# Nanobody substitutions against bacterial Mobile mystery protein B

Target, Mobile mystery protein B: MEEDDPLFQDDDEANTPLTTEEREQLIPSYITLRHELNEAEQVNIGEGLRWAMSRRRNVLDPDFLNELHHRMFGDVWRWAGQYRTTGRNIGVDAHRVAMDVRQTVDDVRYWVEHRTYPPDEIAVRFSHRLVDIHPYPNGNGRFSRLIGDLLARQLGQPPFSWGRANLVDAGETRTRYIAALRAADNHDITPLLAFSRS

Starting nanobody, numbered sequentially along its chain: QVQLQESGGGLVQAGGSLRLSCAASGFTVGAFDMGWYRQAPGKEREFVAWISLFGSTNYADSVKGRFTISRDNAKNTVYLQMNSLKPEDTAVYYCARIFLYFLGEQVYWGQGTQVTVSS

The two are predicted to dock like this:
Amino acid sequence: MEEDDPLFQDDDEANTPLTTEEREQLIPSYITLRHELNEAEQVNIGEGLRWAMSRRRNVLDPDFLNELHHRMFGDVWRWAGQYRTTGRNIGVDAHRVAMDVRQTVDDVRYWVEHRTYPPDEIAVRFSHRLVDIHPYPNGNGRFSRLIGDLLARQLGQPPFSWGRANLVDAGETRTRYIAALRAADNHDITPLLAFSRS
Amino acid sequence: QVQLQESGGGLVQAGGSLRLSCAASGFTVGAFDMGWYRQAPGKEREFVAWISLFGSTNYADSVKGRFTISRDNAKNTVYLQMNSLKPEDTAVYYCARIFLYFLGEQVYWGQGTQVTVSS
């Protein structure tokens, strides 16, 4: 398969595509079209979410993060739950992934303990930091939004909508999200906070 | 294959009630977020209500307190109970299966059912 095959495009902004080795780790042999991949991943994500919600979880734990990613994508991808070993257009250097995830978890624990930010903002900042690190070969956006919802719930907040009111215009929604991520990269979390409840 | 079939629309007098049904096949409604959207002639399709796979609900401000979304997993069906209907509720109503944590990139839409509220 060529590098720009639609089947293997990232679900976030223009990231480096999966490597040949990562593409070879697709588990279901029937998948040849993007919509087939999306459907299989959606079923798996739903199972992962049900698993996460089946009992109280320590979401501020790198081992939990990896297990959740595995539970979300592990029926579809053999690399699910394992940090990437490859560089990307976005994200930290691959050898820094484990360290930066741990630092993020420690920072978020501090914010929760000291009430550094309002609860919604803590969860959204956690989600943003995980997107910025880009820990896994793929699924980082969906994973980071799901983690944001889990932390928000633990902090007594309702789940985020993540732009759900605007489903009819998916291109506009994605553009707003990417712009909000860029603003957060420049230390302005407000657009991402607004997007998360829209 | 994934299919959504709405029913229960029709003509109703202002102040009246209707219950819309969305029968799903090809997937289990309880495993996904489900929603209702509507489109009046010459207008863009707009959000009405959604229900999460865990039962949390959300409503557009214009229908809050009048409309109720619910789900019957045994019948694989999603409902929209519409009370205190107003002429501005006149629209084609669409059932939607919402992809979990996608940015609205893909939604499975039903064919729609017409609701007409006369004054």
């Amino acid at each position: 398969m060529e590098e720009d095959d639609p089947l293997f495009q990232d679900d976030d902004e223009a990231n480096t595509p999966l490597t040949t080795e990562e593409r070879e780790q697709l588990i279901p042999s029937y998948i040849t079209l993007r919509h087939e991949l999306n459907e299989a991943e959606q079923v798996n994500i739903g199972e992962g979410l049900r698993w996460a919600m089946s009992r109280r979880r320590n979401v501020l734990d790198p081992d939990f993060l990896n297990e959740l990613h595995h539970r979300m994508f592990g029926d579809v991808w053999r690399w699910a739950g394992q940090y990437r070993t490859t560089g990307r257009n976005i994200g930290v250097d691959a050898h820094r992934v484990a360290m930066d995830v741990r630092q993020t978890v420690d920072d978020v624990r501090y914010w929760v303990e000291h009430r550094t930010y309002p609860p919604d903002e803590i969860a959204v900042r956690f989600s943003h930091r995980l997107v910025d690190i880009h820990p896994y070969p793929n699924g980082n956006g969906r994973f980071s939004r799901l983690i944001g919802d889990l932390l928000a719930r633990q902090l007594g907040q309702p789940p985020f909508s993540w732009g759900r009111a605007n489903l009819v215009d998916a291109g506009e929604t994605r553009t707003r999200y990417i712009a909000a991520l860029r603003a957060a990269d420049n230390h302005d979390i407000t657009p991402l906070l607004a997007f998360s409840r829209s | 294959q994934v299919q959504l079939q709405e029913s229960g629309g029709g003509l109703v007098q202002a102040g009246g009630s209707l219950r819309l049904s969305c029968a799903a096949s090809g997937f289990t409604v309880g495993a996904f977020d489900m929603g209702w959207y509507r489109q009046a002639p010459g207008k863009e399709r707009e959000f009405v209500a959604w229900i999460s796979l865990f039962g949390s609900t959300n409503y557009a401000d214009s229908v809050k307190g009048r409309f109720t979304i619910s789900r019957d997993n045994a019948k694989n069906t999603v409902y929209l109970q519409m009370n205190s209907l107003k002429p501005e509720d006149t629209a084609v109503y669409y059932c939607a299966r919402i992809f979990l944590y996608f940015l609205g990139e893909q939604v499975y839409w039903g064919q729609g059912t017409q609701v007409t509220v006369s004054s």

Every structure and effect here comes from a model's prediction of the interface, not from measurement.

## F99I/L103E

What follows from putting isoleucine and glutamate into the binder's CDR3?

Result: F99I/L103E is a large predicted loss. Originally, F99 rests against target N38 and Q42, and L103 against target R145, Y177 and F195. The mutant cannot be placed reliably, so its contacts offer no explanation, though a charge may suit those aromatic neighbours poorly.

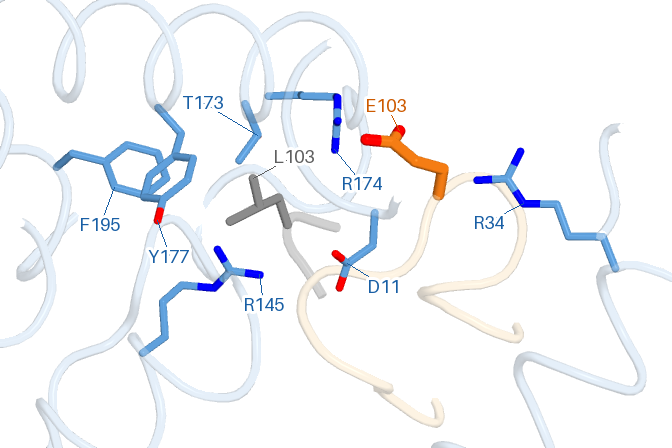
L103E overlaid on the earlier pose near target R145, Y177 and F195, with the old side chain gray, the new orange and target residues blue. Throughout, dashed lines are the polar contacts of just the one model drawn; a bond that most other predictions lack is treated as absent in the text.

## L100R/Y101W

How do larger side chains fare at these CDR3 positions?

Result: L100R/Y101W greatly underperforms in silico. R100 reaches the target's F160 backbone but gives up leucine's contact with target I45 and backbone hydrogen bond to Q42. W101 keeps much of tyrosine's footprint but leaves target W162. Either substitution could be responsible.

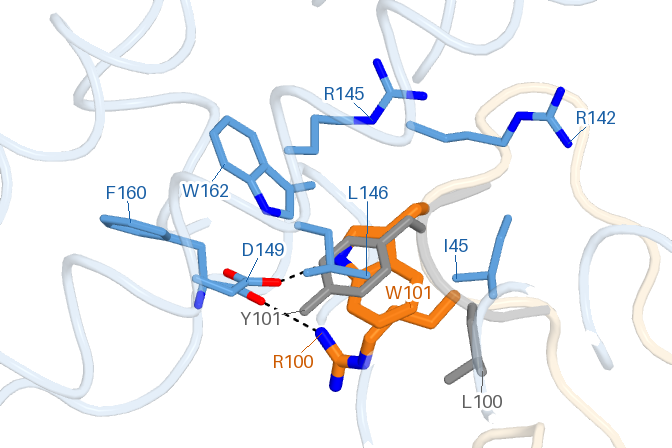
L100R/Y101W beside target I45, R145, D149, F160 and W162.

## A31D/F54W

What about an acid in CDR1 and a broader ring in CDR2?

Result: A31D/F54W is predicted to be neutral and is not kept. D31 forms a salt bridge with target R50, while W54 trades that arginine for target D149 and P159. Gains and losses may cancel.

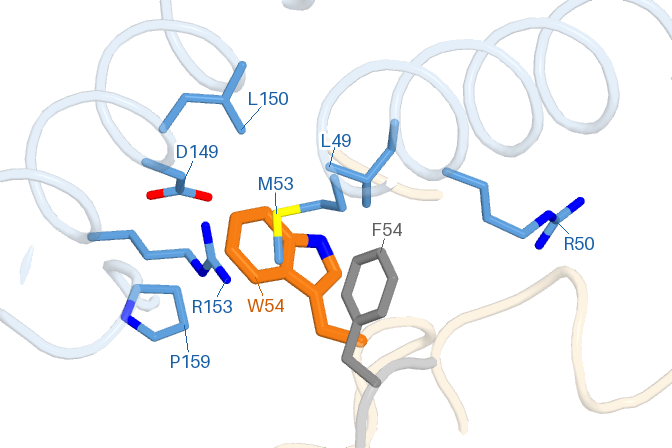
F54W among target L49, R50, M53, D149 and P159.

## Y101W/F102Y

Does the choice of aromatic rings in CDR3 matter?

Result: Y101W/F102Y is predicted to be strongly deleterious. Y102 settles against target N38 and R142, but position 101 loses target L146, W162 and its hydrogen bond to D149. Both mutants containing Y101W fare poorly, suggesting a preference for tyrosine, though neither isolates it.

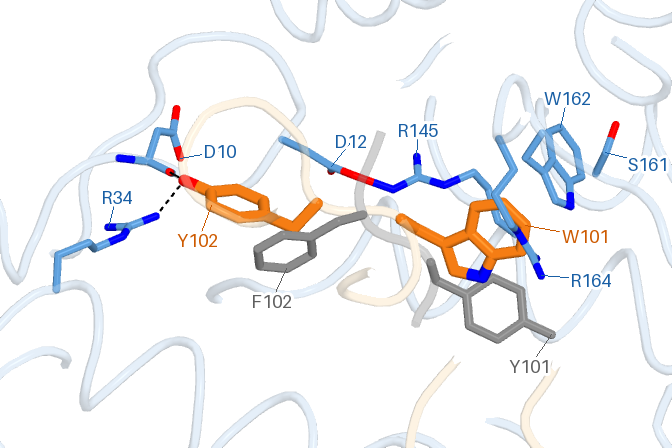
Y101W/F102Y with target R145, W162 and R164.

## F99Y/L103I

What do an added hydroxyl and a differently branched side chain do?

Result: F99Y/L103I makes no appreciable predicted difference and is set aside. Y99 adds a hydrogen bond to target E39, and I103 retains target R145, Y177 and F195. Preserving aromatic and aliphatic character seems to be tolerated.

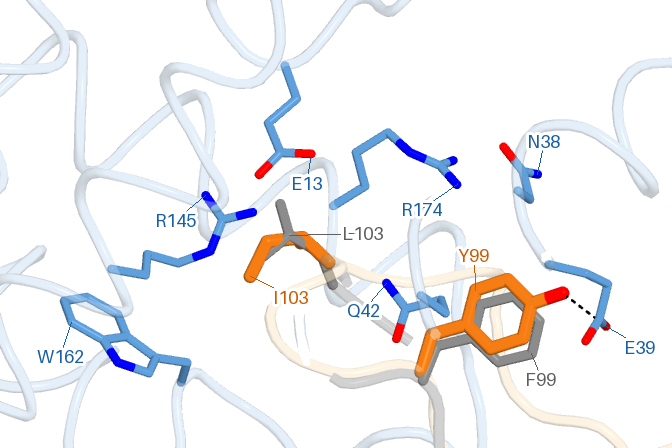
F99Y/L103I near target N38, E39, Q42 and R145.

## L53K

Can lysine stand in for this CDR2 leucine?

Result: L53K brings a large predicted loss. Leucine lies against target L49 and R50, and the mutant has no dependable modelled position. Lysine plausibly sacrifices hydrophobic contact while bringing a positive charge near that arginine.

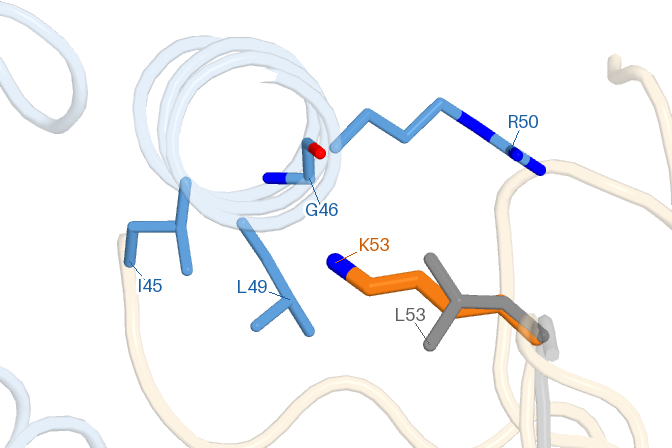
L53K overlaid on the earlier pose beside target L49 and R50.

## G30A

What does adding a methyl group in CDR1 change?

Result: G30A performs about the same in silico and is not retained. The hydrogen bond to target R50 survives, probably because it uses the binder's backbone.

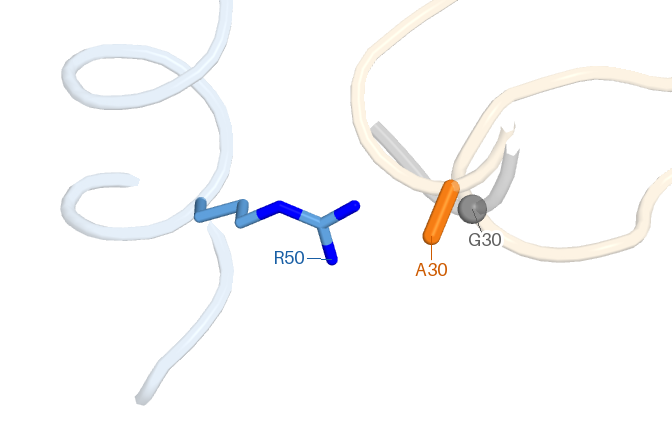
G30A next to target R50.

## E105Y

How does tyrosine compare with this CDR3 glutamate?

Result: E105Y is predicted to be neutral, leaving the start as the best design so far. Glutamate only grazes target A170, whereas tyrosine meets target L167, T173 and the W162 backbone. However, the binder shifts and its L100 loses target Q42 and I45, perhaps offsetting those additions.

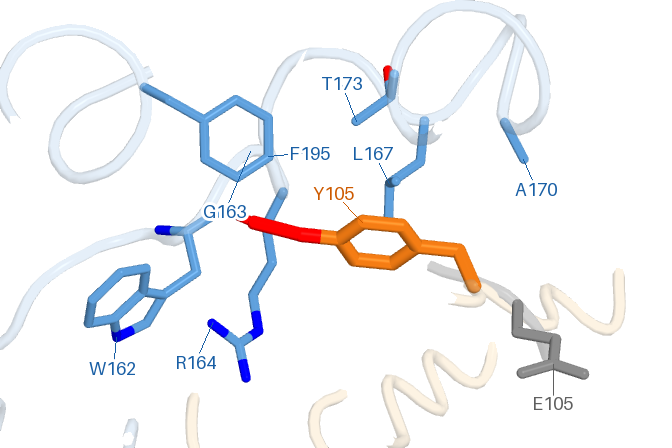
E105Y among target W162, L167, A170 and T173.

## G104D

What happens when a CDR3 glycine becomes aspartate?

Result: G104D outperforms the start in silico and is carried forward. Glycine scarcely reaches the target, but aspartate hydrogen-bonds to the target backbone from G171 through R174 and to the T173 side chain. A helix begins here, and its exposed backbone NH groups likely welcome a carboxylate.

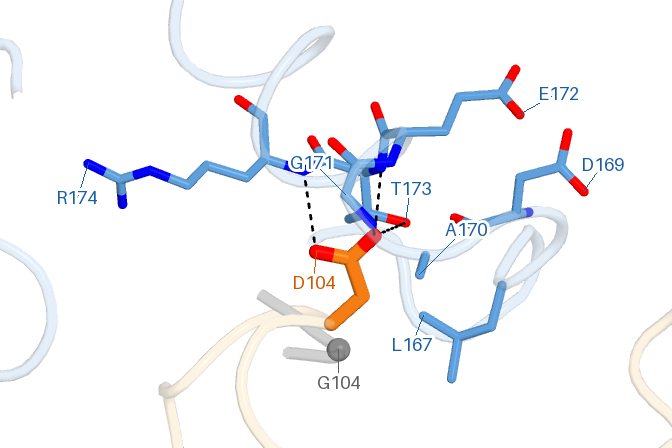
G104D beside target G171, E172, T173 and R174.

## F32N/D33Q

How do amides fare in place of a ring and an acid in CDR1?

Result: F32N/D33Q is a predicted gain and joins G104D. N32 hydrogen-bonds to target Q42, which phenylalanine simply leaned against, while Q33 gives up a salt bridge with target R164. The polar pairing may outweigh that loss, but the contacts do not clearly explain the gain.

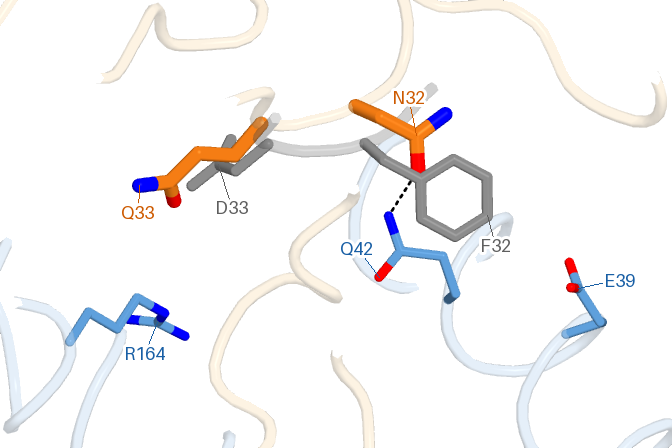
F32N/D33Q with target E39, Q42 and R164.

## G30W/I98Y

What is the effect of new rings in CDR1 and CDR3?

Result: G30W/I98Y greatly underperforms the best design so far in silico. W30 touches target R50 without the former backbone hydrogen bond, and position 98 moves from target R164 to L167. The binder shifts and its N32 loses target Q42, suggesting that one or both rings fit poorly.

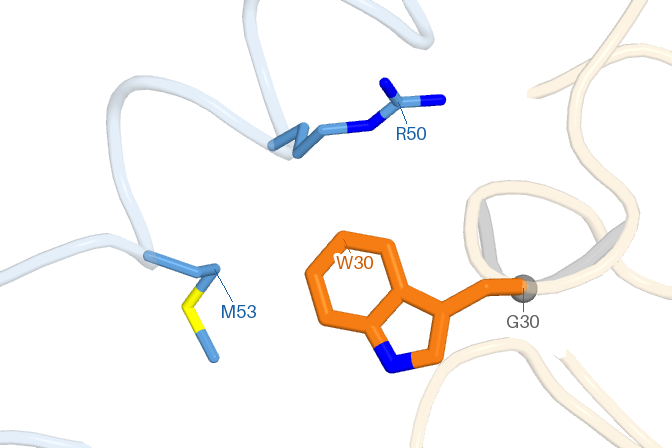
G30W near target R50 and M53, with the old binder overlaid on the new pose.

## S56Y

What if a CDR2 serine with no lasting target contact becomes tyrosine?

Result: S56Y is predicted to be strongly deleterious. Tyrosine reaches target P159, but binder Y37 and I98 both lose their hold on target R164. The added contact may come at the expense of more useful ones.

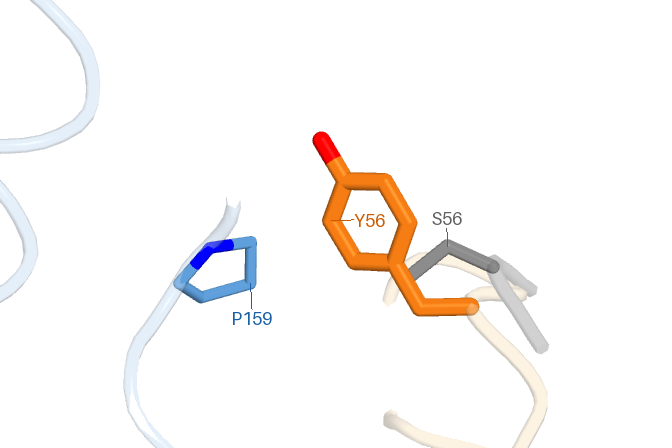
S56Y beside target P159.

## I98A/D104G

How does the design respond to trimming these CDR3 side chains?

Result: A large predicted loss follows I98A/D104G. Alanine lacks isoleucine's contact with target R164, and glycine drops the hydrogen bonds to target G171, E172 and T173. This fits the earlier benefit of D104, although I98A may also contribute.

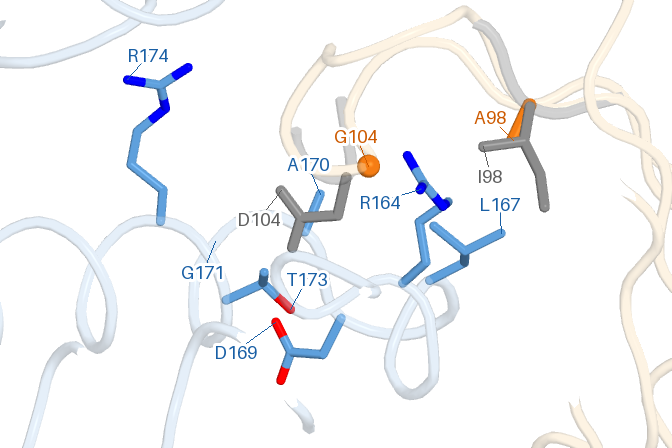
I98A/D104G near target R164, L167, G171 and T173.

## W50N

Can a small amide replace this CDR2 tryptophan?

Result: W50N underperforms in silico. Tryptophan lies against target S161 and R164, whereas asparagine finds no stable partner. Binder Y37 and I98 also lose target R164, so the ring probably supports the surrounding contacts.

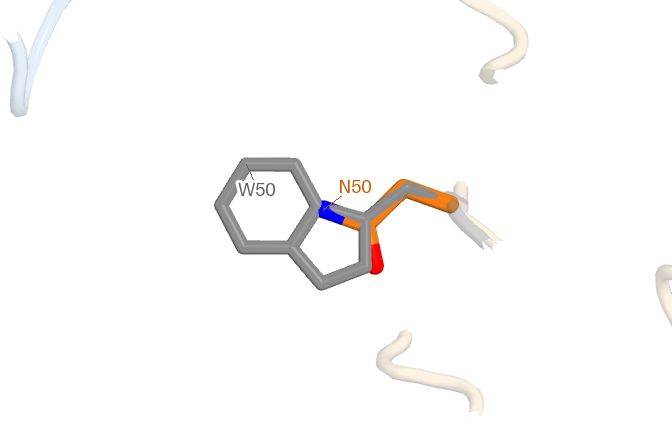
W50N with the old binder overlaid on the new pose and no target residue close enough to draw.

## R97Y/D104G

What comes of removing opposite charges from CDR3?

Result: R97Y/D104G is predicted to be highly deleterious. Y97 exchanges a salt bridge with target E39 for a hydrogen bond to the target's Q42 backbone. G104 releases the start of the target helix, and the binder shifts. Both lost anchors may matter.

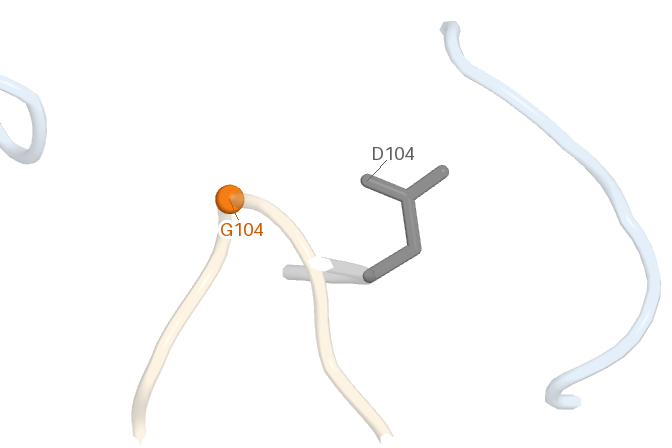
D104G with the old binder overlaid on the new pose and no target residue within drawing range.

## Q33W/N58E

What do tryptophan in CDR1 and glutamate in CDR2 do together?

Result: Q33W/N58E is predicted to be beneficial, and both are kept. Previously, Q33 only brushes target R164 and N58 has no consistent partner. Now W33 lies against that arginine while E58 forms a salt bridge with it. Rings and carboxylates both complement arginine, so either or both could help.

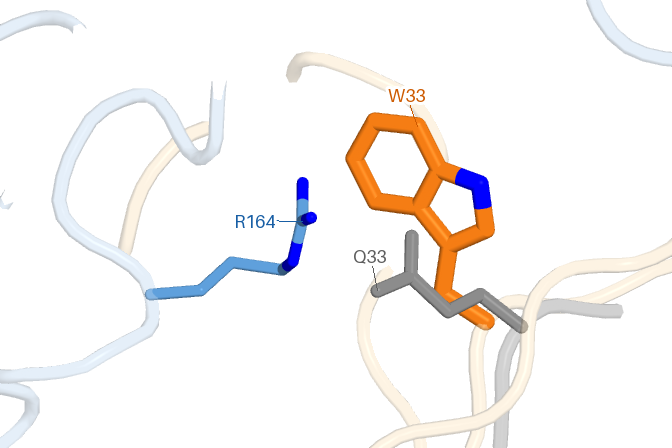
Q33W next to target R164.

## F54A/Y108S

What happens when small residues replace rings in CDR2 and CDR3?

Result: F54A/Y108S falls far below the best design so far in silico. Alanine abandons phenylalanine's contacts with target L49, R50 and M53, while serine removes only a glancing touch on target E39. F54A seems the likelier cause, but it is not tested alone.

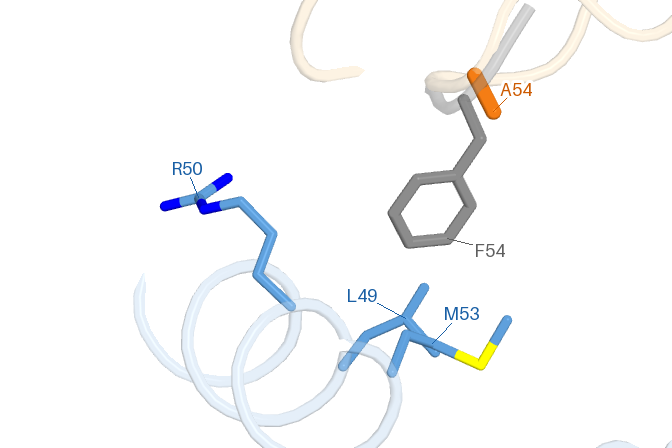
F54A with target L49, R50 and M53.

## What this target wants from a binder

The overall best design carries F32N/D33W/N58E/G104D. It greatly outperforms the start in silico, with a confidently predicted interface.

Final nanobody: QVQLQESGGGLVQAGGSLRLSCAASGFTVGANWMGWYRQAPGKEREFVAWISLFGSTEYADSVKGRFTISRDNAKNTVYLQMNSLKPEDTAVYYCARIFLYFLDEQVYWGQGTQVTVSS

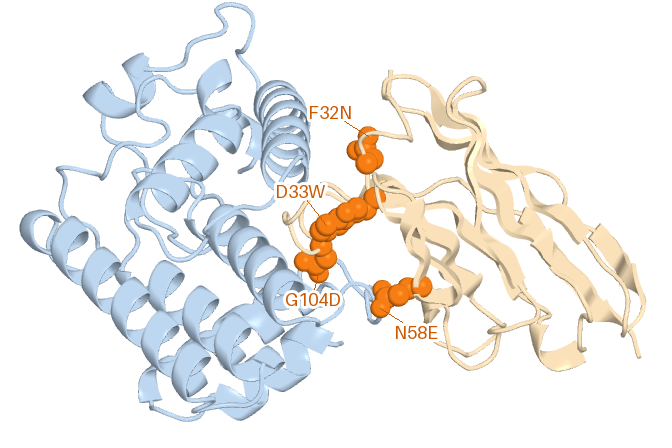
The final complex, with the target pale blue, the binder pale orange and side chains that differ from the start as orange spheres.

In the binder's CDR3, the predictions favor aspartate at 104 to cap the target helix beginning at E172, the only gain traced to a single substitution. They also favor keeping R97 opposite target E39, L100 against target Q42 and I45, and Y101 bonded to target D149, along with an aromatic residue at 99 and an aliphatic one at 103. These latter preferences rest on paired substitutions.

Around target R164, the predictions favor binder W50 and I98 together with the W33/E58 pair. The target patch of L49, R50 and M53 suits hydrophobic side chains at binder positions 53 and 54, while target Q42 accepts a small amide at binder position 32.

The predictions argue against lysine at binder position 53, tyrosine at 56 and shrinking W50 to asparagine. Less directly, they disfavor glutamate at 103, tryptophan at 101, alanine at 54 and added rings at both 30 and 98. A new contact tends to bring no predicted benefit when it displaces the established anchors.